Q: What is the target, and where does the binder sit?

A: It is NADH dehydrogenase [ubiquinone] 1 alpha subcomplex subunit 2, part of mitochondrial complex I. The site spans an exposed strand, a neighboring helix and nearby loops.

Q: Here is the target: MAAAAAIRGVRGKLGLREIRIHLCQRSPGSQGVRDFIEKRYVELKKANPDLPILIRECSDVQPKLWARYAFGQEKNVSLNNFSADQVTRALENVLSSKA

And the starting 82-residue minibinder: NEFEKKFDVKAEIFEDKKGDKIKIIIYFNPDKSLKERDKTGRKLRKFLFEKYPNYKIIIDLFADPKTKKLSKLIVQLIKKPN

Folding the sequences together gives this model.
């Protein structure tokens, strides 16, 4: 249920404090990340309104996802050569995981 | 400035002495919805690439979770060698 999921999502996200996504503006290795942001970022932010999300776009960066959790725990995942669906799955894993 | 006129945003522009590095802090209108801010950000991105073809462009998008309405872009422009 959407209302119950939003409340439980906030509890589930109490461990998750921040997401950062880096991508290259033009490289083929970032194409899946670019596609994900174009198509799904607004939906991601709407579903997670209280989660800070930073997106950095520049020319010389390898695409990567960082998740910061409570107690100084961090996780990162390379998104290089991921399709948009693989990026989506990586984000879903981070959003549903406690660490 | 041109950003404020074209996009209904607040913008602070900082340039080093030689014009080799430019930093632009763009604040979205706090009365705009998330969807409206996303649309404005896409227009800003297109404009930046058109206006500064000879610069490396770094764009950071920030969303403020406390207000849900405020976010900003921090743009860094670094002149490419000729």
């Amino acid at each position: 249920m959407a209302a119950a999921a939003a409340i439980r999502g906030v509890r589930g996200k109490l461990g998750l404090r921040e997401i950062r996504i880096h991508l290259c503006q033009r490289s083929p290795g970032s194409q899946g990340v670019r596609d994900f942001i174009e198509k799904r970022y607004v939906e991601l932010k709407k579903a997670n309104p209280d989660l800070p999300i930073l997106i950095r776009e520049c020319s010389d960066v390898q695409p990567k996802l960082w998740a910061r959790y409570a107690f100084g725990q961090e996780k990162n995942v390379s998104l290089n050569n991921f399709s948009a669906d693989q990026v989506t799955r990586a984000l879903e894993n981070v959003l549903s995981s406690k660490a | 400035n041109e950003f404020e006129k074209k996009f209904d945003v607040k913008a602070e522009i900082f340039e080093d002495k030689k014009g080799d590095k430019i930093k632009i802090i763009i604040y979205f209108n706090p009365d705009k919805s998330l969807k409206e801010r996303d649309k404005t950000g896409r227009k800003l991105r297109k404009f930046l690439f058109e206006k500064y073809p000879n610069y490396k462009i770094i764009i950071d998008l920030f969303a403020d979770p406390k207000t849900k309405k405020l976010s900003k872009l921090i743009v860094q422009l670094i002149k490419k060698p000729n």

What do the comparisons rest on?

A: All structures and outcomes are computed, and none is confirmed by experiment. Residues belong to the binder unless I assign them to the target.

Q: What does F49->A do?

A: F49, in helix 2, rests against target Q25. The variant ranks lower than the start and has no reliable pose. The ring probably supplies packing that alanine cannot.

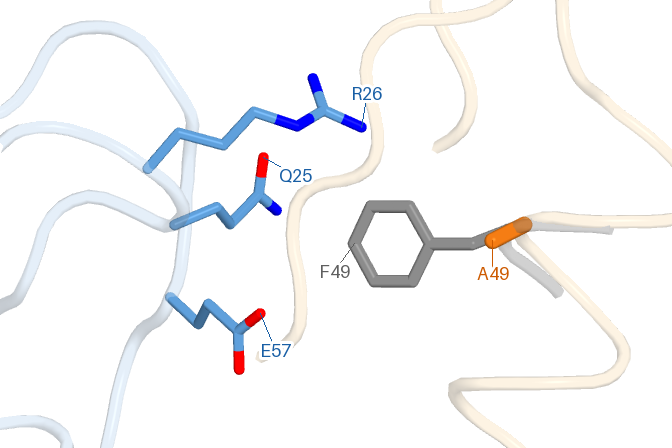
F49->A overlaid on the earlier pose, with the old side chain gray, the new one orange and target Q25, R26 and E57 blue. Only one of the repeated predictions is pictured each time, with dashes for its possible hydrogen bonds; a bond that most other predictions lack is treated as absent in the text.

Q: What about D38->A, I57->E, I59->L and F62->W together?

A: D38, in helix 2, touches target V42. In strand 3, the I57 and I59 backbones hydrogen-bond to target Q25 and E57, while F62 meets target L54. Predicted binding is weaker. The placement is uncertain, and no single mutation can be blamed.

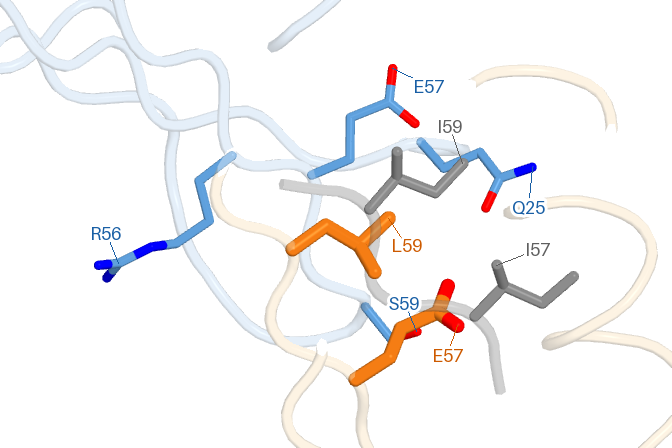
I59->L and I57->E beside target Q25, R56, E57 and S59.

Q: And L61->F?

A: L61, in strand 3, lies against target Y41 and I55, pairing backbones with the latter. The mutation is computed to be unfavorable. No dependable pose emerges, though a rigid ring may fit poorly here.

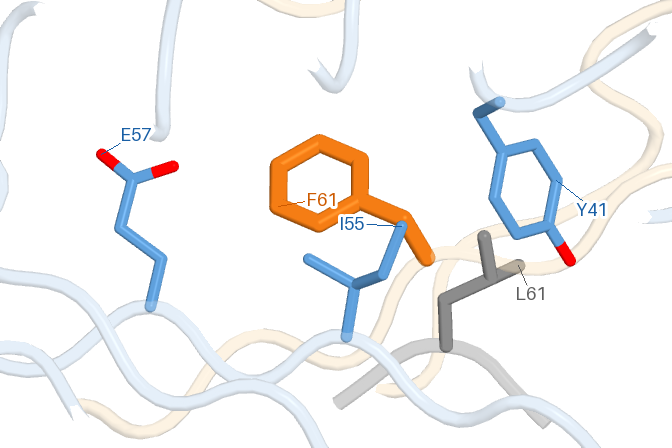
L61->F near target Y41, I55 and E57.

Q: How does D60->E fare?

A: D60, in strand 3, touches target L54 and forms a salt bridge with target R56. The variant ranks far lower, without a clear pose. Since the charge is preserved, the extra length is the likely problem.

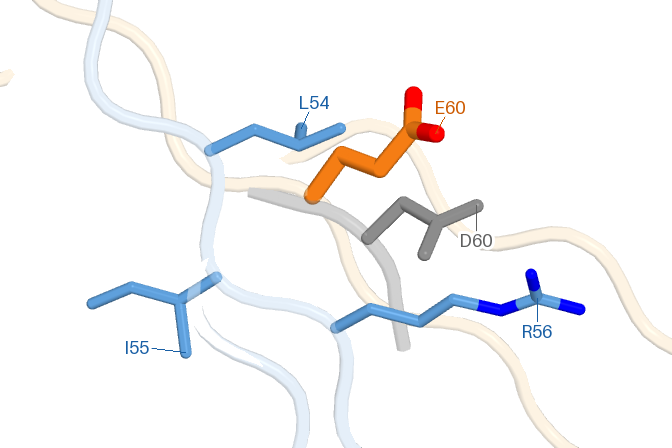
D60->E beside target L54, I55 and R56.

Q: Suppose D60->E comes with I57->V, A63->L and K68->M?

A: Besides the D60 and I57 contacts, A63 touches target K45, and loop residue K68 meets target P49 and D50. Predicted binding is much weaker, with no trustworthy placement. D60->E could account for that alone.

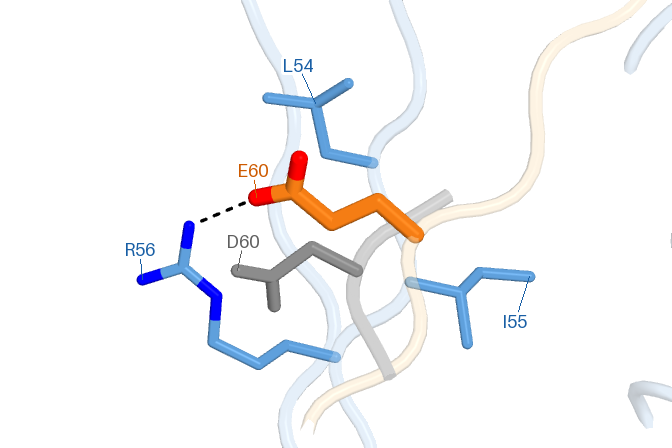
D60->E in the combined variant, with target L54, I55 and R56.

Q: What happens with L61->A?

A: This trims the leucine lying against target Y41 and I55. By the model, the design is far less likely to bind. Its pose is unresolved, but lost hydrophobic packing is a plausible cause.

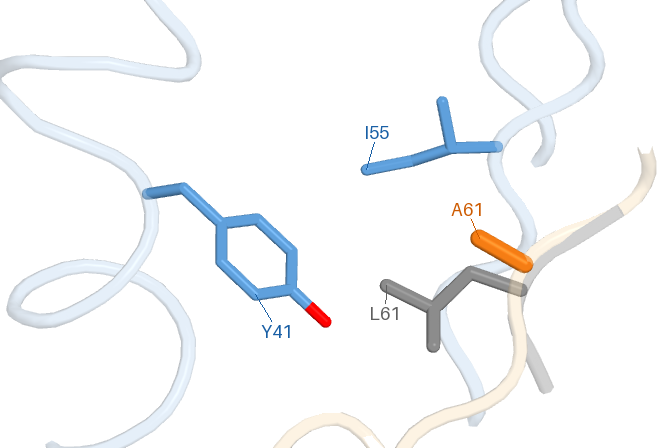
L61->A next to target Y41 and I55.

Q: And K56->A?

A: K56, in strand 3, makes a salt bridge to the target's D60. The variant ranks lower and cannot be placed reliably, perhaps because that charge pair helps position the strand.

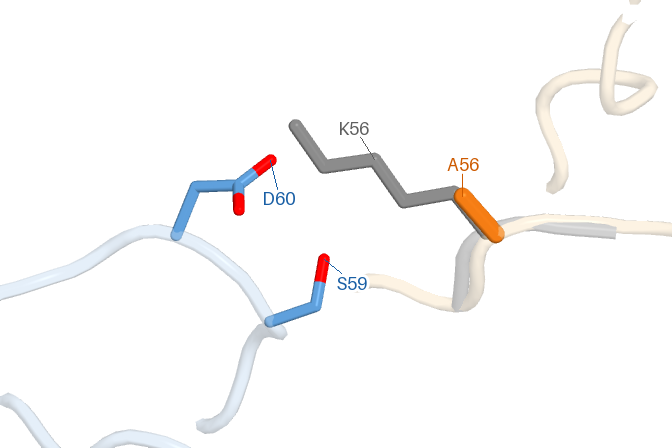
K56->A overlaid on the earlier pose, near target S59 and D60.

Q: What about I59->E?

A: I59 pairs its backbone with target E57. The mutation is computed to be strongly unfavorable. There is no firm pose to inspect, but two neighboring glutamates may repel.

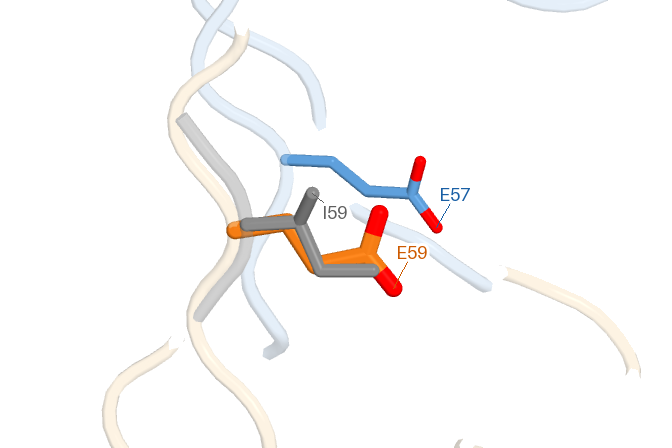
I59->E overlaid on the earlier pose, beside target E57.

Q: What does A63->F do?

A: A63, in strand 3, contacts target K45. Predicted binding is much stronger, and this replaces the start as the best design so far. F63 settles against target Y41 and I55, probably covering a hydrophobic patch that alanine cannot reach.

The pose also shifts. F49 gains target R26 and L61 gains target E57, while L34 loses target K45 and R42 loses its hydrogen bond to the target E38 backbone. D38 leaves target V42 and approaches the like-charged target E38.

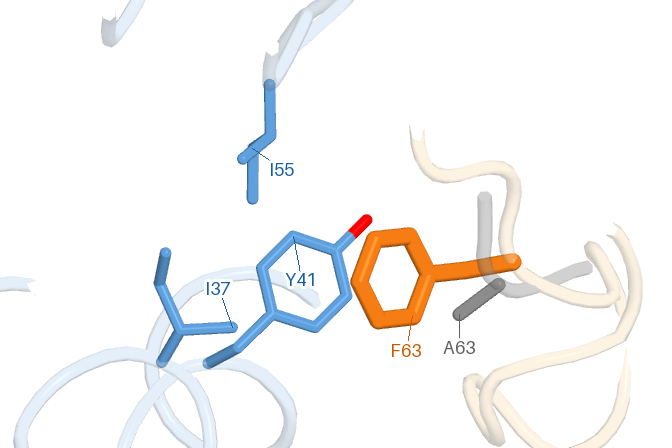
A63->F with the old binder overlaid on the new pose, near target I37, Y41 and I55.

Q: On that design, how do D38->F, R45->E, F49->P and K68->L fare?

A: In helix 2, D38 adjoins target E38, R45 forms a salt bridge with target E57, and F49 covers target Q25 and R26. K68 now touches target V42 and K45. The set ranks higher, and all four carry forward.

F38 lies against target I37 and E38, and L68 against target V42 and K46. E45 touches target Q25, close to the like-charged target E57, and P49 only grazes target R26. Added hydrophobic contact and relief of repulsion at position 38 may outweigh the losses, but no mutation is isolated.

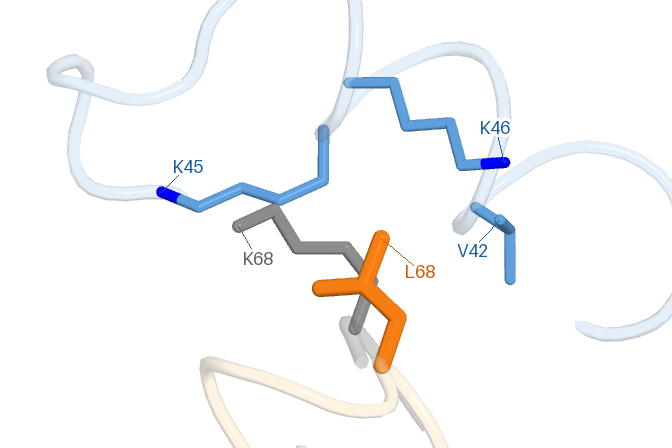
K68->L beside target V42, K45 and K46.

Q: And G41->L?

A: G41, in helix 2, has no consistent target contact. The mutation is computed to be favorable and joins the best design so far. L41 just brushes target E57, but R42 gains a hydrogen bond to the target R34 backbone, and I57 now leans on target Q25. The benefit may be indirect, since leucine generally steadies a helix better than glycine.

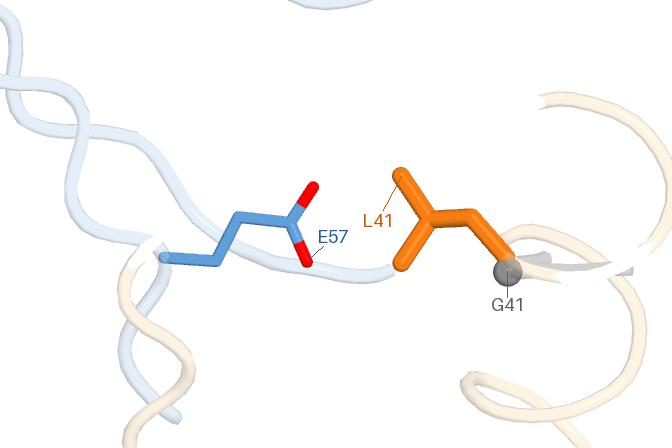
G41->L near target E57.

Q: What does D60->E do in this setting?

A: D60 still pairs with target R56. Predicted binding is weaker. E60 keeps the salt bridge and presses against that arginine, so the contacts leave the drop unexplained.

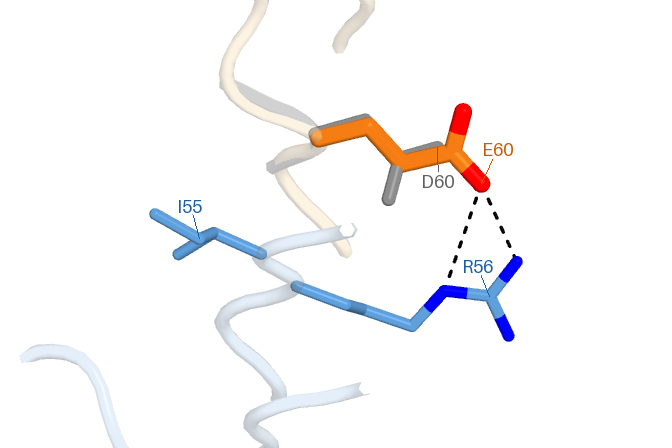
D60->E beside target I55 and R56.

Q: What about E45->Q?

A: E45 touches target Q25 and sits near the negative target E57. The variant ranks far lower. Q45 hydrogen-bonds to target E57, while R42 loses its bond to the target R34 backbone. That trade does not readily explain so large a fall.

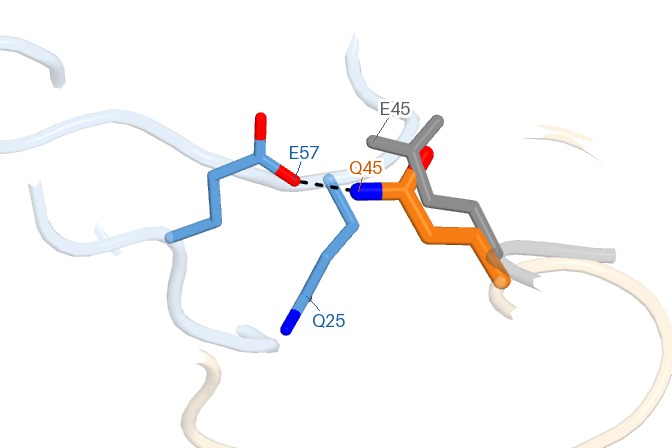
E45->Q with target Q25 and E57.

Q: And R42->Y, I57->P, I58->V and L61->V together?

A: R42 bonds to target R34 and forms salt bridges with target E38 and E57. I57 bonds to target Q25 and S59, I58 meets target R56 and C58, and L61 meets target I55 and E57. The model makes this variant much less likely to bind.

Y42 hydrogen-bonds to target E38 but forms no salt bridges. P57, lacking an amide hydrogen, loses the backbone pairing with target S59, and V61 no longer reaches target E57. Any of these could contribute.

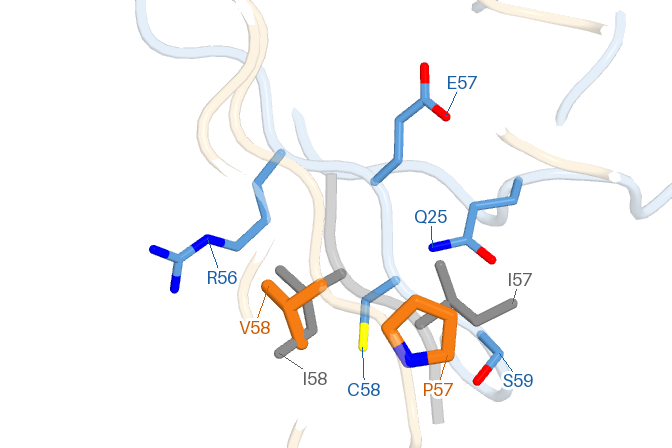
I57->P and I58->V near target Q25, R56, C58 and S59.

Q: How about K17->N, E45->R, P49->E and I74->V?

A: K17, in a loop, and I74, in strand 4, lack lasting target contacts. E45 touches target Q25, and P49 skims target R26. Predicted binding is about unchanged, so the set is not kept. R45 and E49 form salt bridges with target E57 and R26, respectively, but R42 loses target R34 and its bridge to target E57. Gains and losses may cancel.

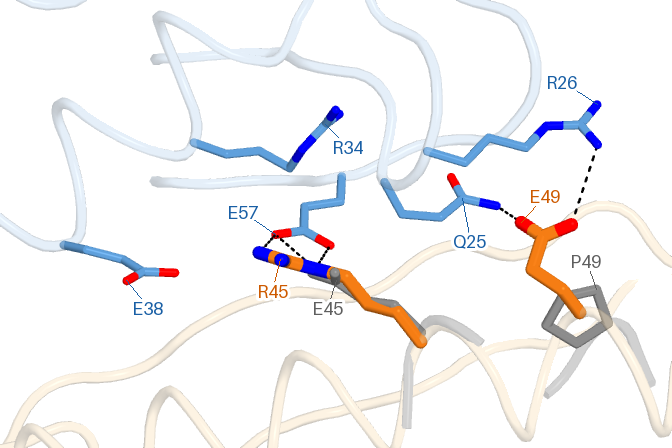
E45->R and P49->E among target Q25, R26, R34 and E57.

Q: What if E45->R comes with E15->Y, L48->F and L61->I?

A: E15, in strand 1, and L48, in helix 2, make no regular target contact. E45 meets target Q25, and L61 meets target I55 and E57. The variant ranks about level and is not carried forward. I61 preserves leucine's contacts, and neither new ring engages the target. R45 again takes over target E57 as R42 loses its hold there and on target R34, possibly an even exchange.

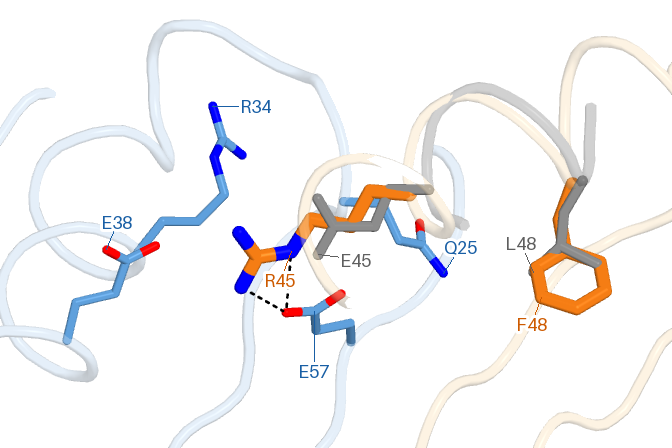
E45->R and L48->F with target Q25, R34, E38 and E57.

Q: What does L61->A do to the best design so far?

A: L61 rests on target I55 and E57. Predicted binding is far weaker. A61 retains its backbone pairing and contact with target I55 but loses target E57, which E45 now touches. Side-chain bulk appears to matter beyond the backbone bond.

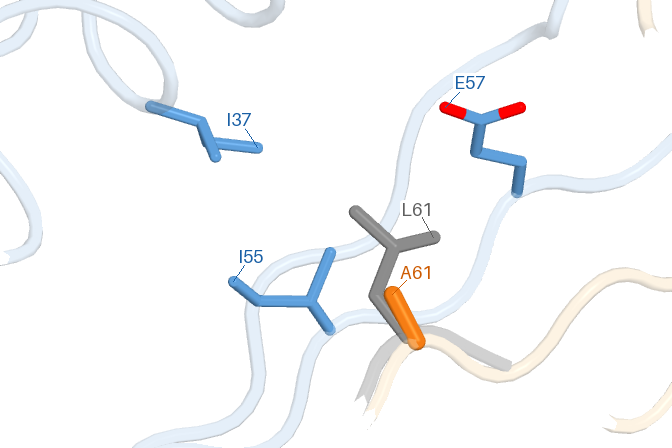
L61->A near target I37, I55 and E57.

Q: And I59->Q?

A: I59 pairs backbones with target E57. The mutation is computed to be unfavorable. Q59 adds hydrogen bonds to target Q25 and E57, but I57 stops leaning on target Q25 and R42 loses its bond to target R34. The new polar bonds may not repay the cost of displacing water.

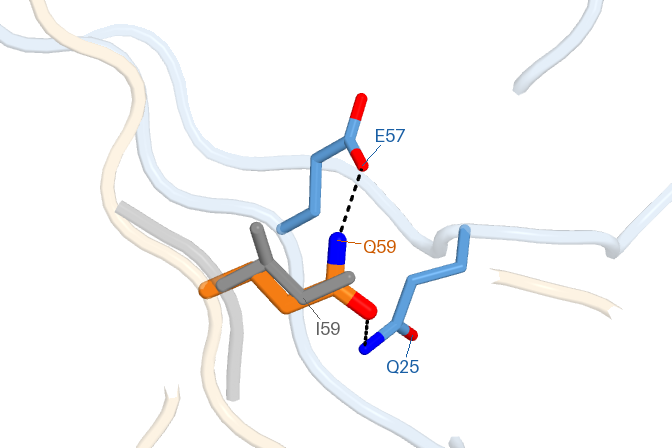
I59->Q beside target Q25 and E57.

Q: Which design ranks highest overall?

A: The one carrying D38->F, G41->L, R45->E, F49->P, A63->F and K68->L. It ranks far higher than the start, with a confidently predicted interface.

Its sequence is: NEFEKKFDVKAEIFEDKKGDKIKIIIYFNPDKSLKERFKTLRKLEKFLPEKYPNYKIIIDLFFDPKTLKLSKLIVQLIKKPN

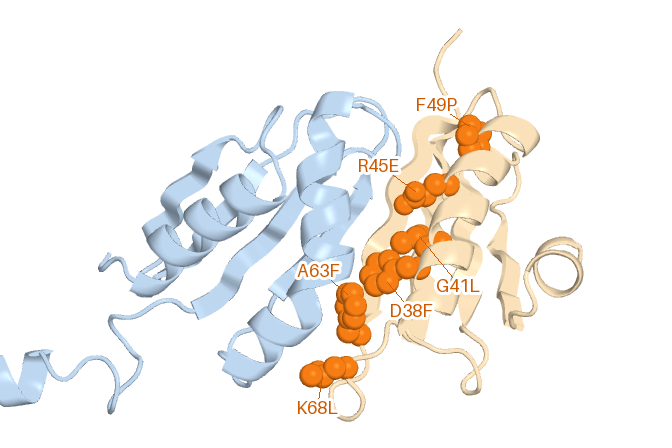
The whole complex, with the target pale blue, the binder pale orange and side chains that differ from the start as orange spheres.

Q: What does this target want from a binder?

A: The predictions favor a strand whose positions 57, 59 and 61 pair backbones with target S59, E57 and I55. They prefer isoleucine at 59, aspartate at 60 facing target R56, a leucine-sized aliphatic side chain at 61, and phenylalanine at 63 against target Y41 and I55.

In the helix, they favor leucine over glycine at 41, with R42 reaching target E38 and E57. Hydrophobic F38 and L68 cover the target's helix, though their support comes only from a combined trial.

The predictions argue against glutamate or glutamine at 59, glutamate at 60, alanine or phenylalanine at 61, glutamine at 45 and, less certainly, proline within the pairing strand.